# Binder variants against an L,D-TPase catalytic domain-containing protein

The target is an L,D-TPase catalytic domain-containing protein.

Target sequence: MEKCRYYWYVIALLLLPLSGFVRSNDLYNARLNSANINPDKIFLLIDKSDYRLYLYEDVTLRKIYKVVFGNKDQSDKLSEGDRRTPEGTFHILSKRFDNRWSRFLLIDYPNEDSWQKFYQRQSKGALSGNASIGGGIGIHGVEYNAGIRDSYVEGRINWTLGCISMKNADVNELYEVIKVGTPVVIRR

Starting minibinder sequence: GPVTEEDVERFKRLVAKEYGISESEVNYKILEASNGDRVITHKKKVQTPDGERYVYSFLNPEGDSFEVFLVPLNLSLEEALRKYEELAKLGP

Structure prediction before any mutation:
Amino acid sequence: MEKCRYYWYVIALLLLPLSGFVRSNDLYNARLNSANINPDKIFLLIDKSDYRLYLYEDVTLRKIYKVVFGNKDQSDKLSEGDRRTPEGTFHILSKRFDNRWSRFLLIDYPNEDSWQKFYQRQSKGALSGNASIGGGIGIHGVEYNAGIRDSYVEGRINWTLGCISMKNADVNELYEVIKVGTPVVIRR
Amino acid sequence: GPVTEEDVERFKRLVAKEYGISESEVNYKILEASNGDRVITHKKKVQTPDGERYVYSFLNPEGDSFEVFLVPLNLSLEEALRKYEELAKLGP
Repeated sequence: MEKCRYYWYVIALLLLPLSGFVRSNDLYNARLNSANINPDKIFLLIDKSDYRLYLYEDVTLRKIYKVVFGNKDQSDKLSEGDRRTPEGTFHILSKRFDNRWSRFLLIDYPNEDSWQKFYQRQSKGALSGNASIGGGIGIHGVEYNAGIRDSYVEGRINWTLGCISMKNADVNELYEVIKVGTPVVIRR
Repeated sequence: GPVTEEDVERFKRLVAKEYGISESEVNYKILEASNGDRVITHKKKVQTPDGERYVYSFLNPEGDSFEVFLVPLNLSLEEALRKYEELAKLGP
């Protein structure tokens, strides 16, 4: 009796659309700082199909950020120059202030899994003979001097060369609460 | 240009905020980068899942650049400076 009722709630939660489960205004408007979140517990999930970065503290969803990418094609990055954002499990490798994009949070692409995929694709003839794997992929703000404004992020206008772009206020908040080593998963 | 007292005070605030320590606890060194810029650095030993590492913080007042990154413990200060210079060039 009690197990059937509990199972029904779990099934009902799984069947609801993701956008219908989450009060997105509350999670978009939540404010984070070093006093209200533990950076050692932070995990980032970037879902390319949603144009969102989900910030978890342990198992609790604490914040949702709007993001945009480079290529409208949301498949996994194959090589340098394709403007696609790589999929996989990464970690923040470095953090910096940057006059161009407010902040830049570098991920460790290419990692070991990235190289395994690249070699496999190369061996199957899926890459040009002079393709390179690329690098320099990170999370950053918009670029005012190039005419890239917050409206690009709000409007889901992809503009990068493979990086993940956020509004400047959002990447500034993210910078303040994450640390070097924070896990970042990127999926479609 | 030379590092000013204001540059050092700003560096201490940035590092103190990054690690949750007081500004008076922030030691630092001033180095010359390959392009002639003077930079301010702090390092701290930290525990990571892969073992102990140094976390470096660098401020370049000329470029208005502040960078934080991990390195292995066996990396020299000069090698850390070269790593900082490489990281500071990355972008989309």

All structures and binding effects described here are computed predictions, not measurements.

## 1. Arg10Val

Does the Arg10Val variant hold onto the target as well as the starting design? Yes, it is predicted to hold about as well. In the binder's first helix, Arg10 only grazes target Phe97, and the shorter valine makes no lasting contact, so there seems little to lose. The starting design remains the incumbent, the best so far and the basis for the next variant.

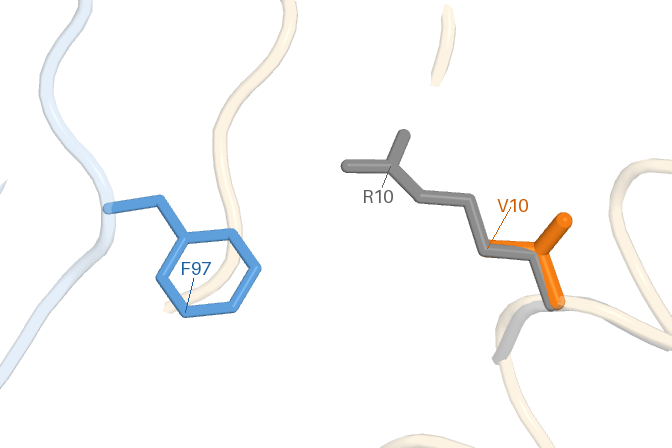
Arg10Val is shown with target Phe97, with the old side chain gray, the new one orange and target residues blue. Each close-up shows one of several predicted models, with close polar atoms joined by dashes; the discussion ignores those that don't recur across predictions.

## 2. Leu70Met

Does Leu70Met compromise recognition of the target? No, predicted recognition improves. On the binder's fourth strand, both leucine and methionine rest against target Val180. The flexible, unbranched methionine may fit this hydrophobic spot more comfortably, although the unchanged contact does not explain the gain. Met70 is carried forward.

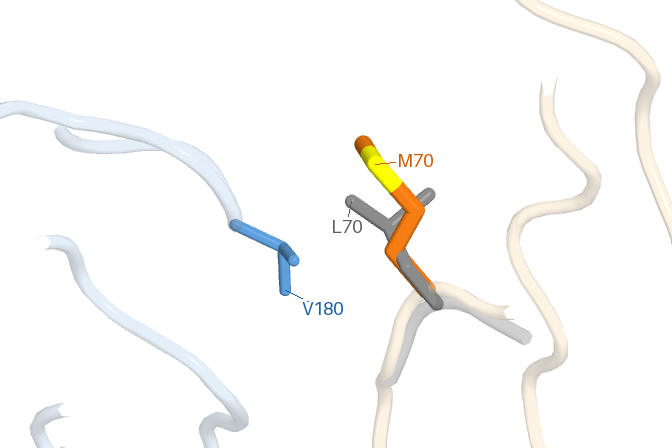
Leu70Met is shown with target Val180.

## 3. Phe69Asp and Met70Arg

Relative to the incumbent, is the variant with Phe69Asp and Met70Arg a tighter or a looser binder? Far looser, by prediction. Binder Phe69 lies against target Ser94, whereas aspartate finds no steady partner. The binder adopts a different pose, in which Arg70 gives up methionine's contact with target Val180, leans on target Lys95 and Arg96, pairs with the Lys95 backbone and hydrogen-bonds to target Tyr175. Putting charges in place of hydrophobic side chains probably upsets the fourth strand's fit, but neither substitution can be blamed alone. Both are dropped.

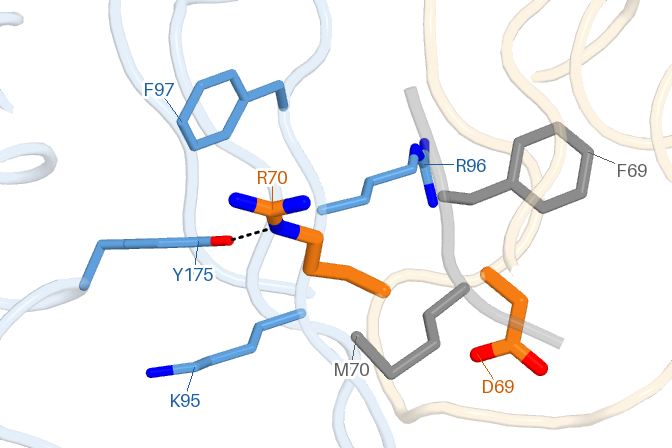
Met70Arg and Phe69Asp are shown with target Lys95, Arg96, Phe97 and Tyr175, with the old binder laid onto the new pose.

## 4. Phe69Pro and Leu87Phe

With Phe69Pro and Leu87Phe, does the binder still hold on as well as before? No, it is predicted to hold far less well. In the incumbent, Phe69 touches target Ser94, and Leu87, in the second helix, has a backbone hydrogen bond with target Arg96. The variant cannot be placed reliably, so its contacts are unknown. Proline lacks an amide hydrogen and may distort the fourth strand, while phenylalanine may crowd the helix. Their effects cannot be separated, and neither is kept.

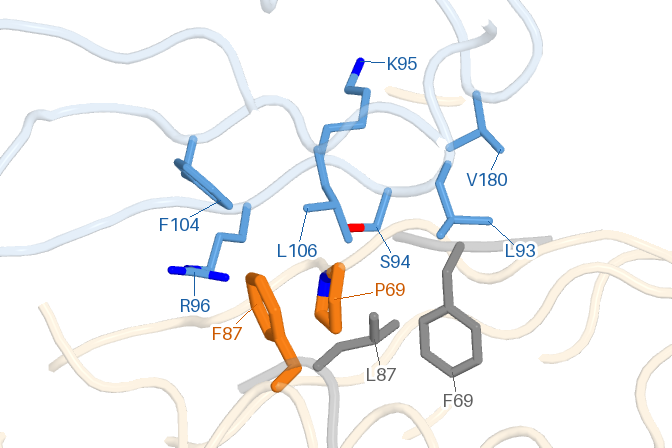
Leu87Phe and Phe69Pro are laid onto the earlier design's pose, beside target Leu93, Ser94, Lys95, Arg96, Phe104, Leu106 and Val180.

## 5. Asp50Leu and Phe69His

Do Asp50Leu and Phe69His compromise recognition? No, modelled recognition improves greatly. Asp50, in a binder loop, has no stable partner, but leucine settles against target His91. His69 touches target Ser94, as phenylalanine does. Binder Pro49 now meets target Gly181 and Pro183, and binder Val55 meets target Val180, although binder Leu90 lets go of target Arg96 and Leu106. A hydrophobic residue at 50 plausibly draws the loop onto the target, but this pair alone cannot apportion the credit. Both substitutions are carried forward.

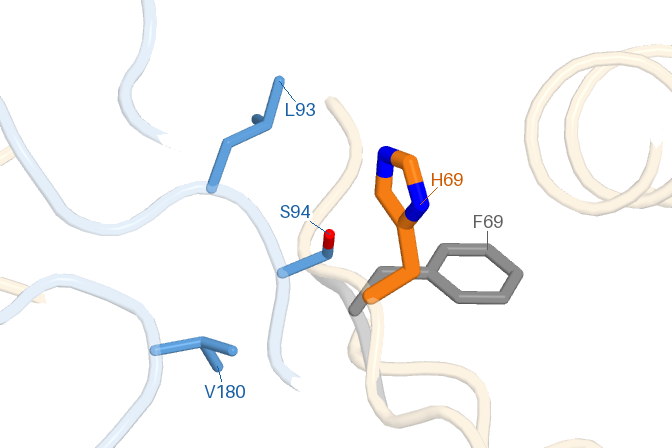
Phe69His is shown with target Leu93, Ser94 and Val180.

## 6. His69Ser

Is the His69Ser variant a tighter or a looser binder than the incumbent? Neither; predicted affinity is about the same. Histidine sits against target Ser94, while serine only brushes target Leu93, Ser94 and Val180. A ring therefore seems unnecessary at this strand position, where a small polar side chain can serve. The incumbent keeps His69.

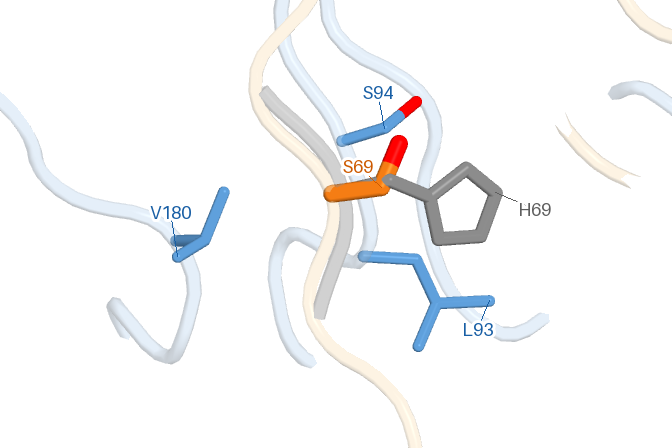
His69Ser is shown with target Leu93, Ser94 and Val180.

## 7. Val55Met and Gly91Met

Does the variant with Val55Met and Gly91Met hold onto the target as well as before? No, its computed hold is far weaker. On the binder's third strand, Met55 preserves valine's contact with target Val180. In the binder's tail, Gly91 skims target Trp101, Gly136 and Cys163, whereas Met91 presses against target Leu161. The tail may need glycine's small size or flexibility, though extra bulk at 55 could also contribute. Neither substitution is kept.

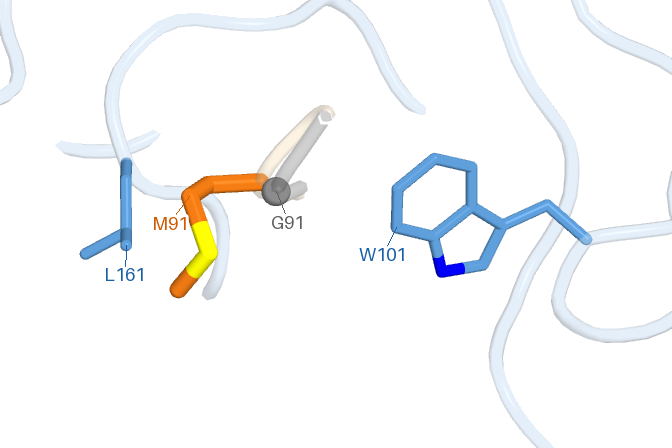
Gly91Met is shown with target Trp101 and Leu161.

## 8. Leu87Ile

Does Leu87Ile compromise recognition of the target? No, recognition is predicted to improve. From the second helix, leucine contacts target Leu106. Isoleucine keeps that contact, adds target Arg96 and Phe104, and makes a backbone hydrogen bond with target Arg100. Since the two side chains are isomers, the gain may come from shape, with branching nearer the backbone seating the helix differently. Ile87 is carried forward.

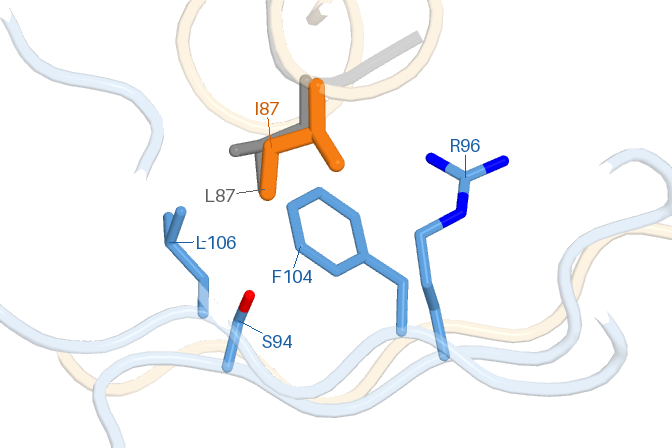
Leu87Ile is shown with target Ser94, Arg96, Phe104 and Leu106.

## 9. Met70Arg

Relative to the incumbent, does Met70Arg alone give a tighter or a looser binder? A far looser one is predicted. In this design, Met70 nestles among target Leu93, Val180 and Gly181. Arginine preserves the backbone pairing with Leu93 but packs only against Val180. Binder Pro49 and Leu50 also lose their contacts with target Gly181, Pro183 and His91. A charge probably suits this nonpolar patch poorly and unsettles the neighbouring loop. Met70 stays.

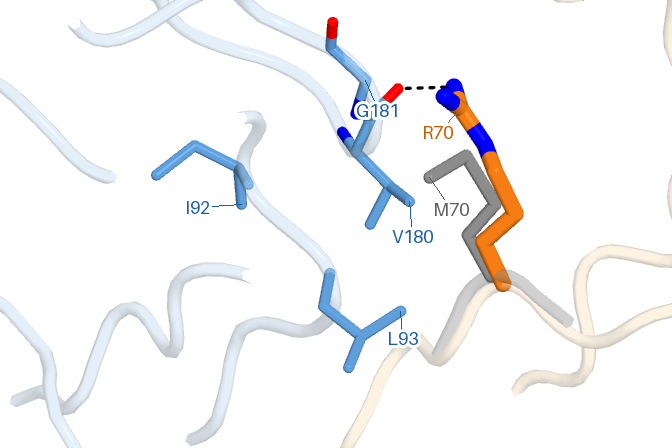
Met70Arg is shown with target Ile92, Leu93, Val180 and Gly181.

## 10. Gly91Leu

Does the Gly91Leu variant still hold on as well as the incumbent? No, it is expected to hold far less well. Glycine lies lightly by target Trp101, Gly136 and Cys163. Leucine instead reaches target Arg96 and Phe104, and binder Ile87 loses those partners along with its hydrogen bond to target Arg100. Together with the Gly91Met-containing variant, this suggests that a bulky side chain here disturbs how the tail sits. Gly91 stays.

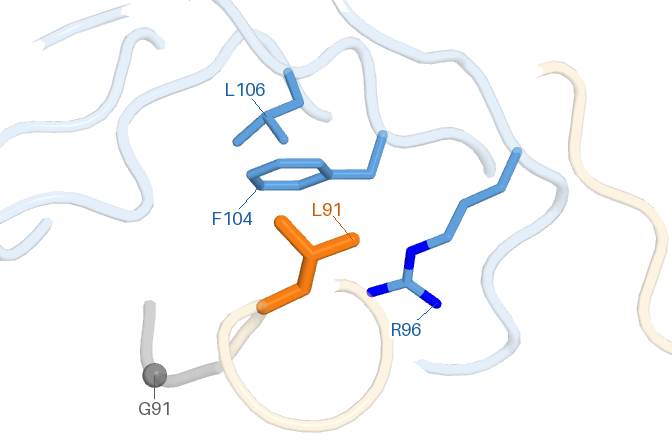
Gly91Leu is shown with target Arg96, Phe104 and Leu106, with the old binder laid onto the new pose.

## 11. Leu50Lys

Does Leu50Lys compromise recognition? Yes, predicted recognition suffers. Leucine rests on target His91, but lysine makes no lasting contact. Binder Pro49 leaves target Gly181 and Pro183, and binder Met70 loses its packing with target Leu93, although binder Glu18 gains packing with target Lys95. Neither aspartate nor lysine engages from position 50, suggesting that the loop needs a nonpolar surface to lay against the histidine ring. Leu50 is retained.

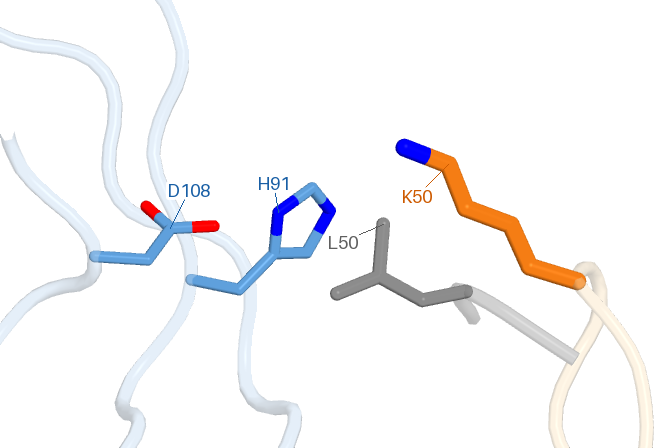
Leu50Lys is shown with target His91 and Asp108.

## 12. Phe66Val and Leu90Ala

Do Phe66Val and Leu90Ala make the binder tighter or looser than the incumbent? Looser, in the prediction. On the fourth strand, Phe66 lies against target Phe97 and pairs with its backbone; valine trades this for a backbone hydrogen bond with target Tyr175. In the tail, Ala90 keeps leucine's links to target Arg100 and Gly136 but no longer reaches target Phe104.

Binder Leu14 also loses target Phe97, and target Arg96 loses its salt bridge to binder Glu67 and its packing with binder Ile87. New contacts from binder Ser65 and Val68 to target Phe97 and Lys95, respectively, apparently do not compensate. Both substitutions remove hydrophobic surface, so either could be responsible, and neither is kept.

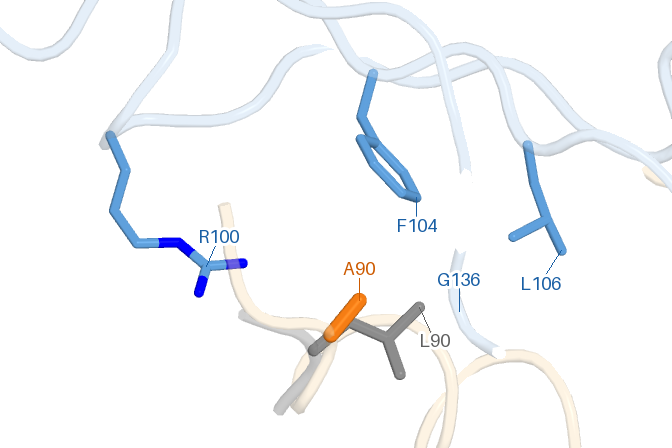
Leu90Ala is shown with target Arg100, Phe104, Leu106 and Gly136.

## 13. His69Phe

Does the His69Phe variant hold onto the target as well as before? No, its modelled hold is weaker. Either ring touches target Ser94. Elsewhere, binder Glu67 gains a hydrogen bond to that serine, while binder Ile87 shifts its packing from target Arg96 and Phe104 to Ser94, and its backbone hydrogen bond from target Arg100 to Arg96. Since serine matches histidine and phenylalanine falls short, position 69 seems to prefer a neutral polar side chain. His69 stays.

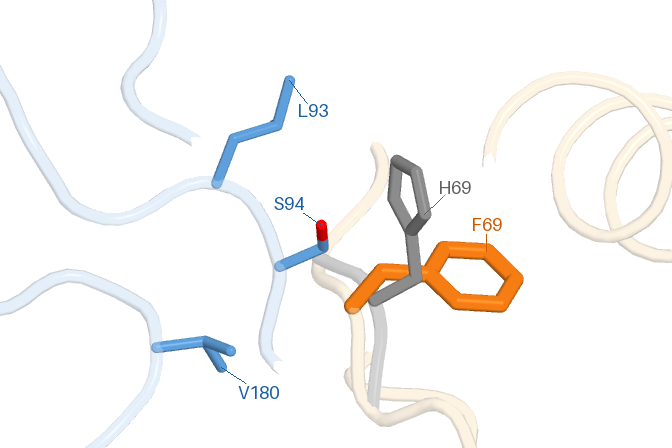
His69Phe is shown with target Leu93, Ser94 and Val180.

## 14. Ile87Arg

Does Ile87Arg compromise recognition of the target? No, predicted recognition is essentially unaffected. Arginine still touches target Leu106, perhaps through its hydrocarbon stem. However, it loses isoleucine's packing with target Arg96 and Phe104 and the hydrogen bond to target Arg100, and it places a like charge near Arg96. The contacts do not explain this tolerance, which cautions against crediting isoleucine's advantage over leucine simply to its extra partners. Ile87 is retained.

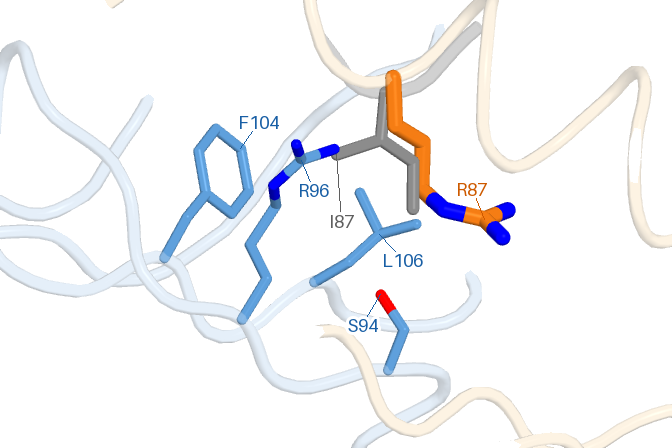
Ile87Arg is shown with target Ser94, Arg96, Phe104 and Leu106.

## 15. Phe66Met and Pro92Gln

Relative to the incumbent, is the variant with Phe66Met and Pro92Gln tighter or looser? It is computed to be far looser. Met66 keeps phenylalanine's packing and backbone pairing with target Phe97. At the binder's tip, Gln92 keeps proline's contacts with target Trp101 and Leu161 but loses target Trp159.

Binder Glu67 loses its salt bridge, and binder Ile87 parts from target Arg100 and Phe104, while binder Val68 and Leu90 pick up target Lys95 and Arg96, respectively. Proline's rigid, nonpolar ring may suit the tryptophans better than glutamine does, but losing the aromatic ring at 66 could matter too. Both substitutions are dropped.

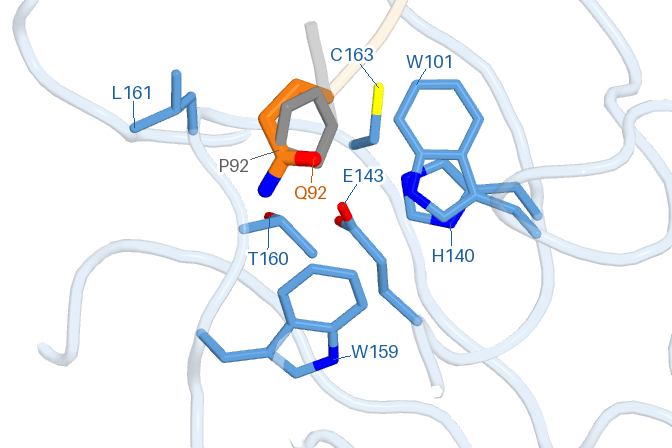
Pro92Gln is shown with target Trp101, His140, Glu143, Trp159, Thr160, Leu161 and Cys163.

## 16. Glu67Met and Ala88Ser

With Glu67Met and Ala88Ser, does the binder still hold on as well? Yes, about as well, by prediction. On the fourth strand, methionine lies along target Ser94 and Arg96 as glutamate does, but cannot form the salt bridge to Arg96. In the second helix, Ser88 loses alanine's backbone hydrogen bond with target Arg100 and only grazes Arg96. Binder Ile87 trades its packing with target Arg96 and Phe104 and its bond to Arg100 for a backbone bond to Arg96, and binder Leu90 gains target Leu106. The salt bridge looks dispensable, unless the substitutions offset each other. Neither is adopted.

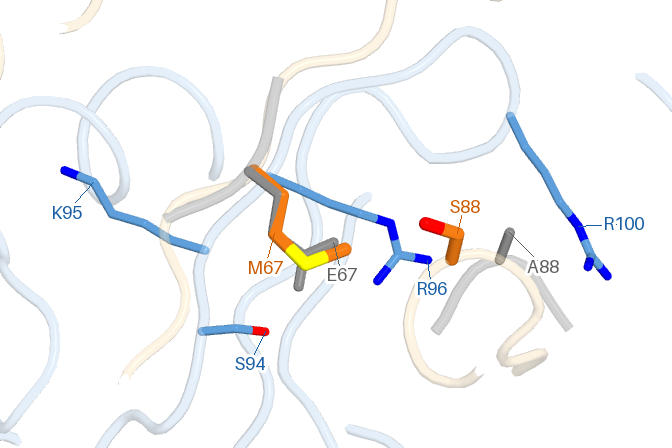
Glu67Met and Ala88Ser are shown with target Ser94, Lys95, Arg96 and Arg100.

## 17. Leu90His

Does Leu90His compromise recognition? Yes, modelled recognition is poorer. Histidine keeps leucine's backbone hydrogen bond with target Arg100 and its contacts with target Phe104 and Gly136, and adds target Leu106. Meanwhile, binder Glu67 loses its salt bridge and binder Ile87 its bond to Arg100. Similar losses are tolerated in the previous variant, so a likelier cause is a polar ring against a hydrophobic patch. Leu90 stays.

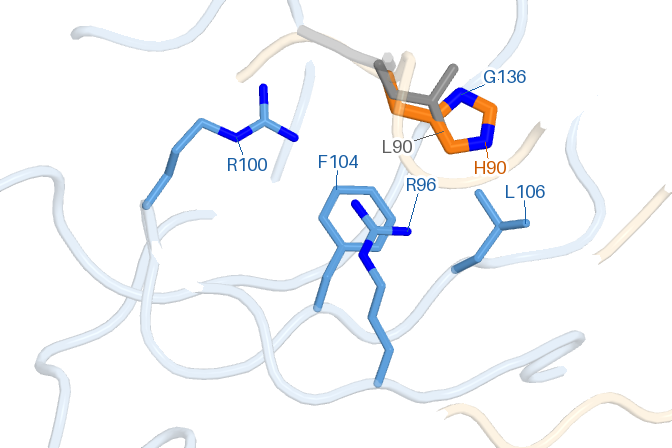
Leu90His is shown with target Arg96, Arg100, Phe104, Leu106 and Gly136.

## 18. Lys89Asp

Is the Lys89Asp variant a tighter or a looser binder than the incumbent? Neither; expected affinity roughly matches. At the end of the second helix, lysine only brushes target Arg100, and aspartate has no steady partner. Binder Ser65 gains target Asp98, while binder Ile87 and Ala88 lose their bonds to Arg100 and Ile87 leaves target Phe104. Position 89 is probably too peripheral for its charge to matter much. Lys89 is retained.

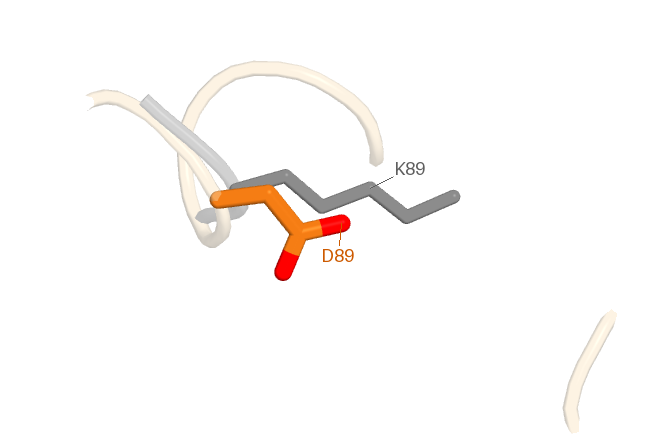
Lys89Asp is shown with no target residue close enough to be drawn.

## What this target wants from a binder

The best design overall is variant 8, which carries Asp50Leu, Phe69His, Leu70Met and Leu87Ile. It is predicted to bind far better than the start, with a confidently modelled interface.

Its sequence: GPVTEEDVERFKRLVAKEYGISESEVNYKILEASNGDRVITHKKKVQTPLGERYVYSFLNPEGDSFEVHMVPLNLSLEEALRKYEEIAKLGP

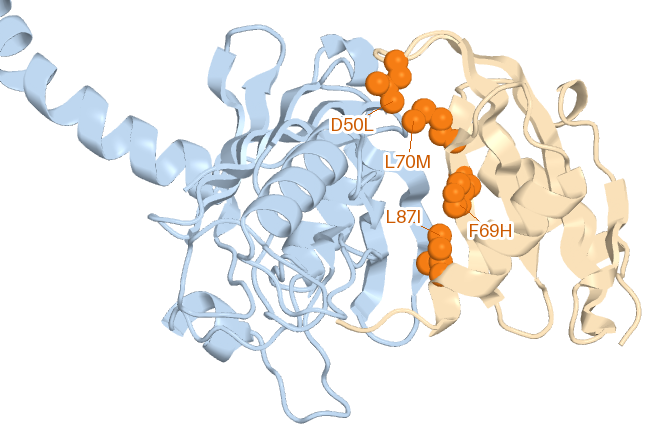
The whole final complex is shown with the target pale blue, the binder pale orange and the side chains that differ from the start as orange spheres.

The predictions favor a binder strand, residues 66 to 70, that pairs its backbone with target Phe97, Lys95 and Leu93. Along it, they favor phenylalanine at 66, although that is changed only in pairs, histidine or serine at 69, and methionine at 70, which joins binder Val55 and Val68 around target Val180. The first helix adds Leu14 against target Phe97 and salt bridges from Lys17 and Glu18 to target Glu176 and Lys95, none tested directly.

On either side of the strand, the predictions favor nonpolar contacts. Binder Pro49 and Leu50 cover target Gly181, Pro183 and His91. Binder Ile87 and Leu90 cover the patch around target Phe104 and Leu106, though arginine also serves at 87. Binder Gly91 and Pro92 then lead the tail to target Trp101, Trp159 and Leu161. Binder positions 10 and 89, and 67 and 88 together, tolerate the substitutions tried.

The predictions disfavor charge at binder positions 50 and 70, phenylalanine at 69, histidine at 90 and bulk at 91. With less certainty, because the evidence comes from paired substitutions, they also argue against aspartate or proline at 69, shrinking Leu90 and replacing Pro92.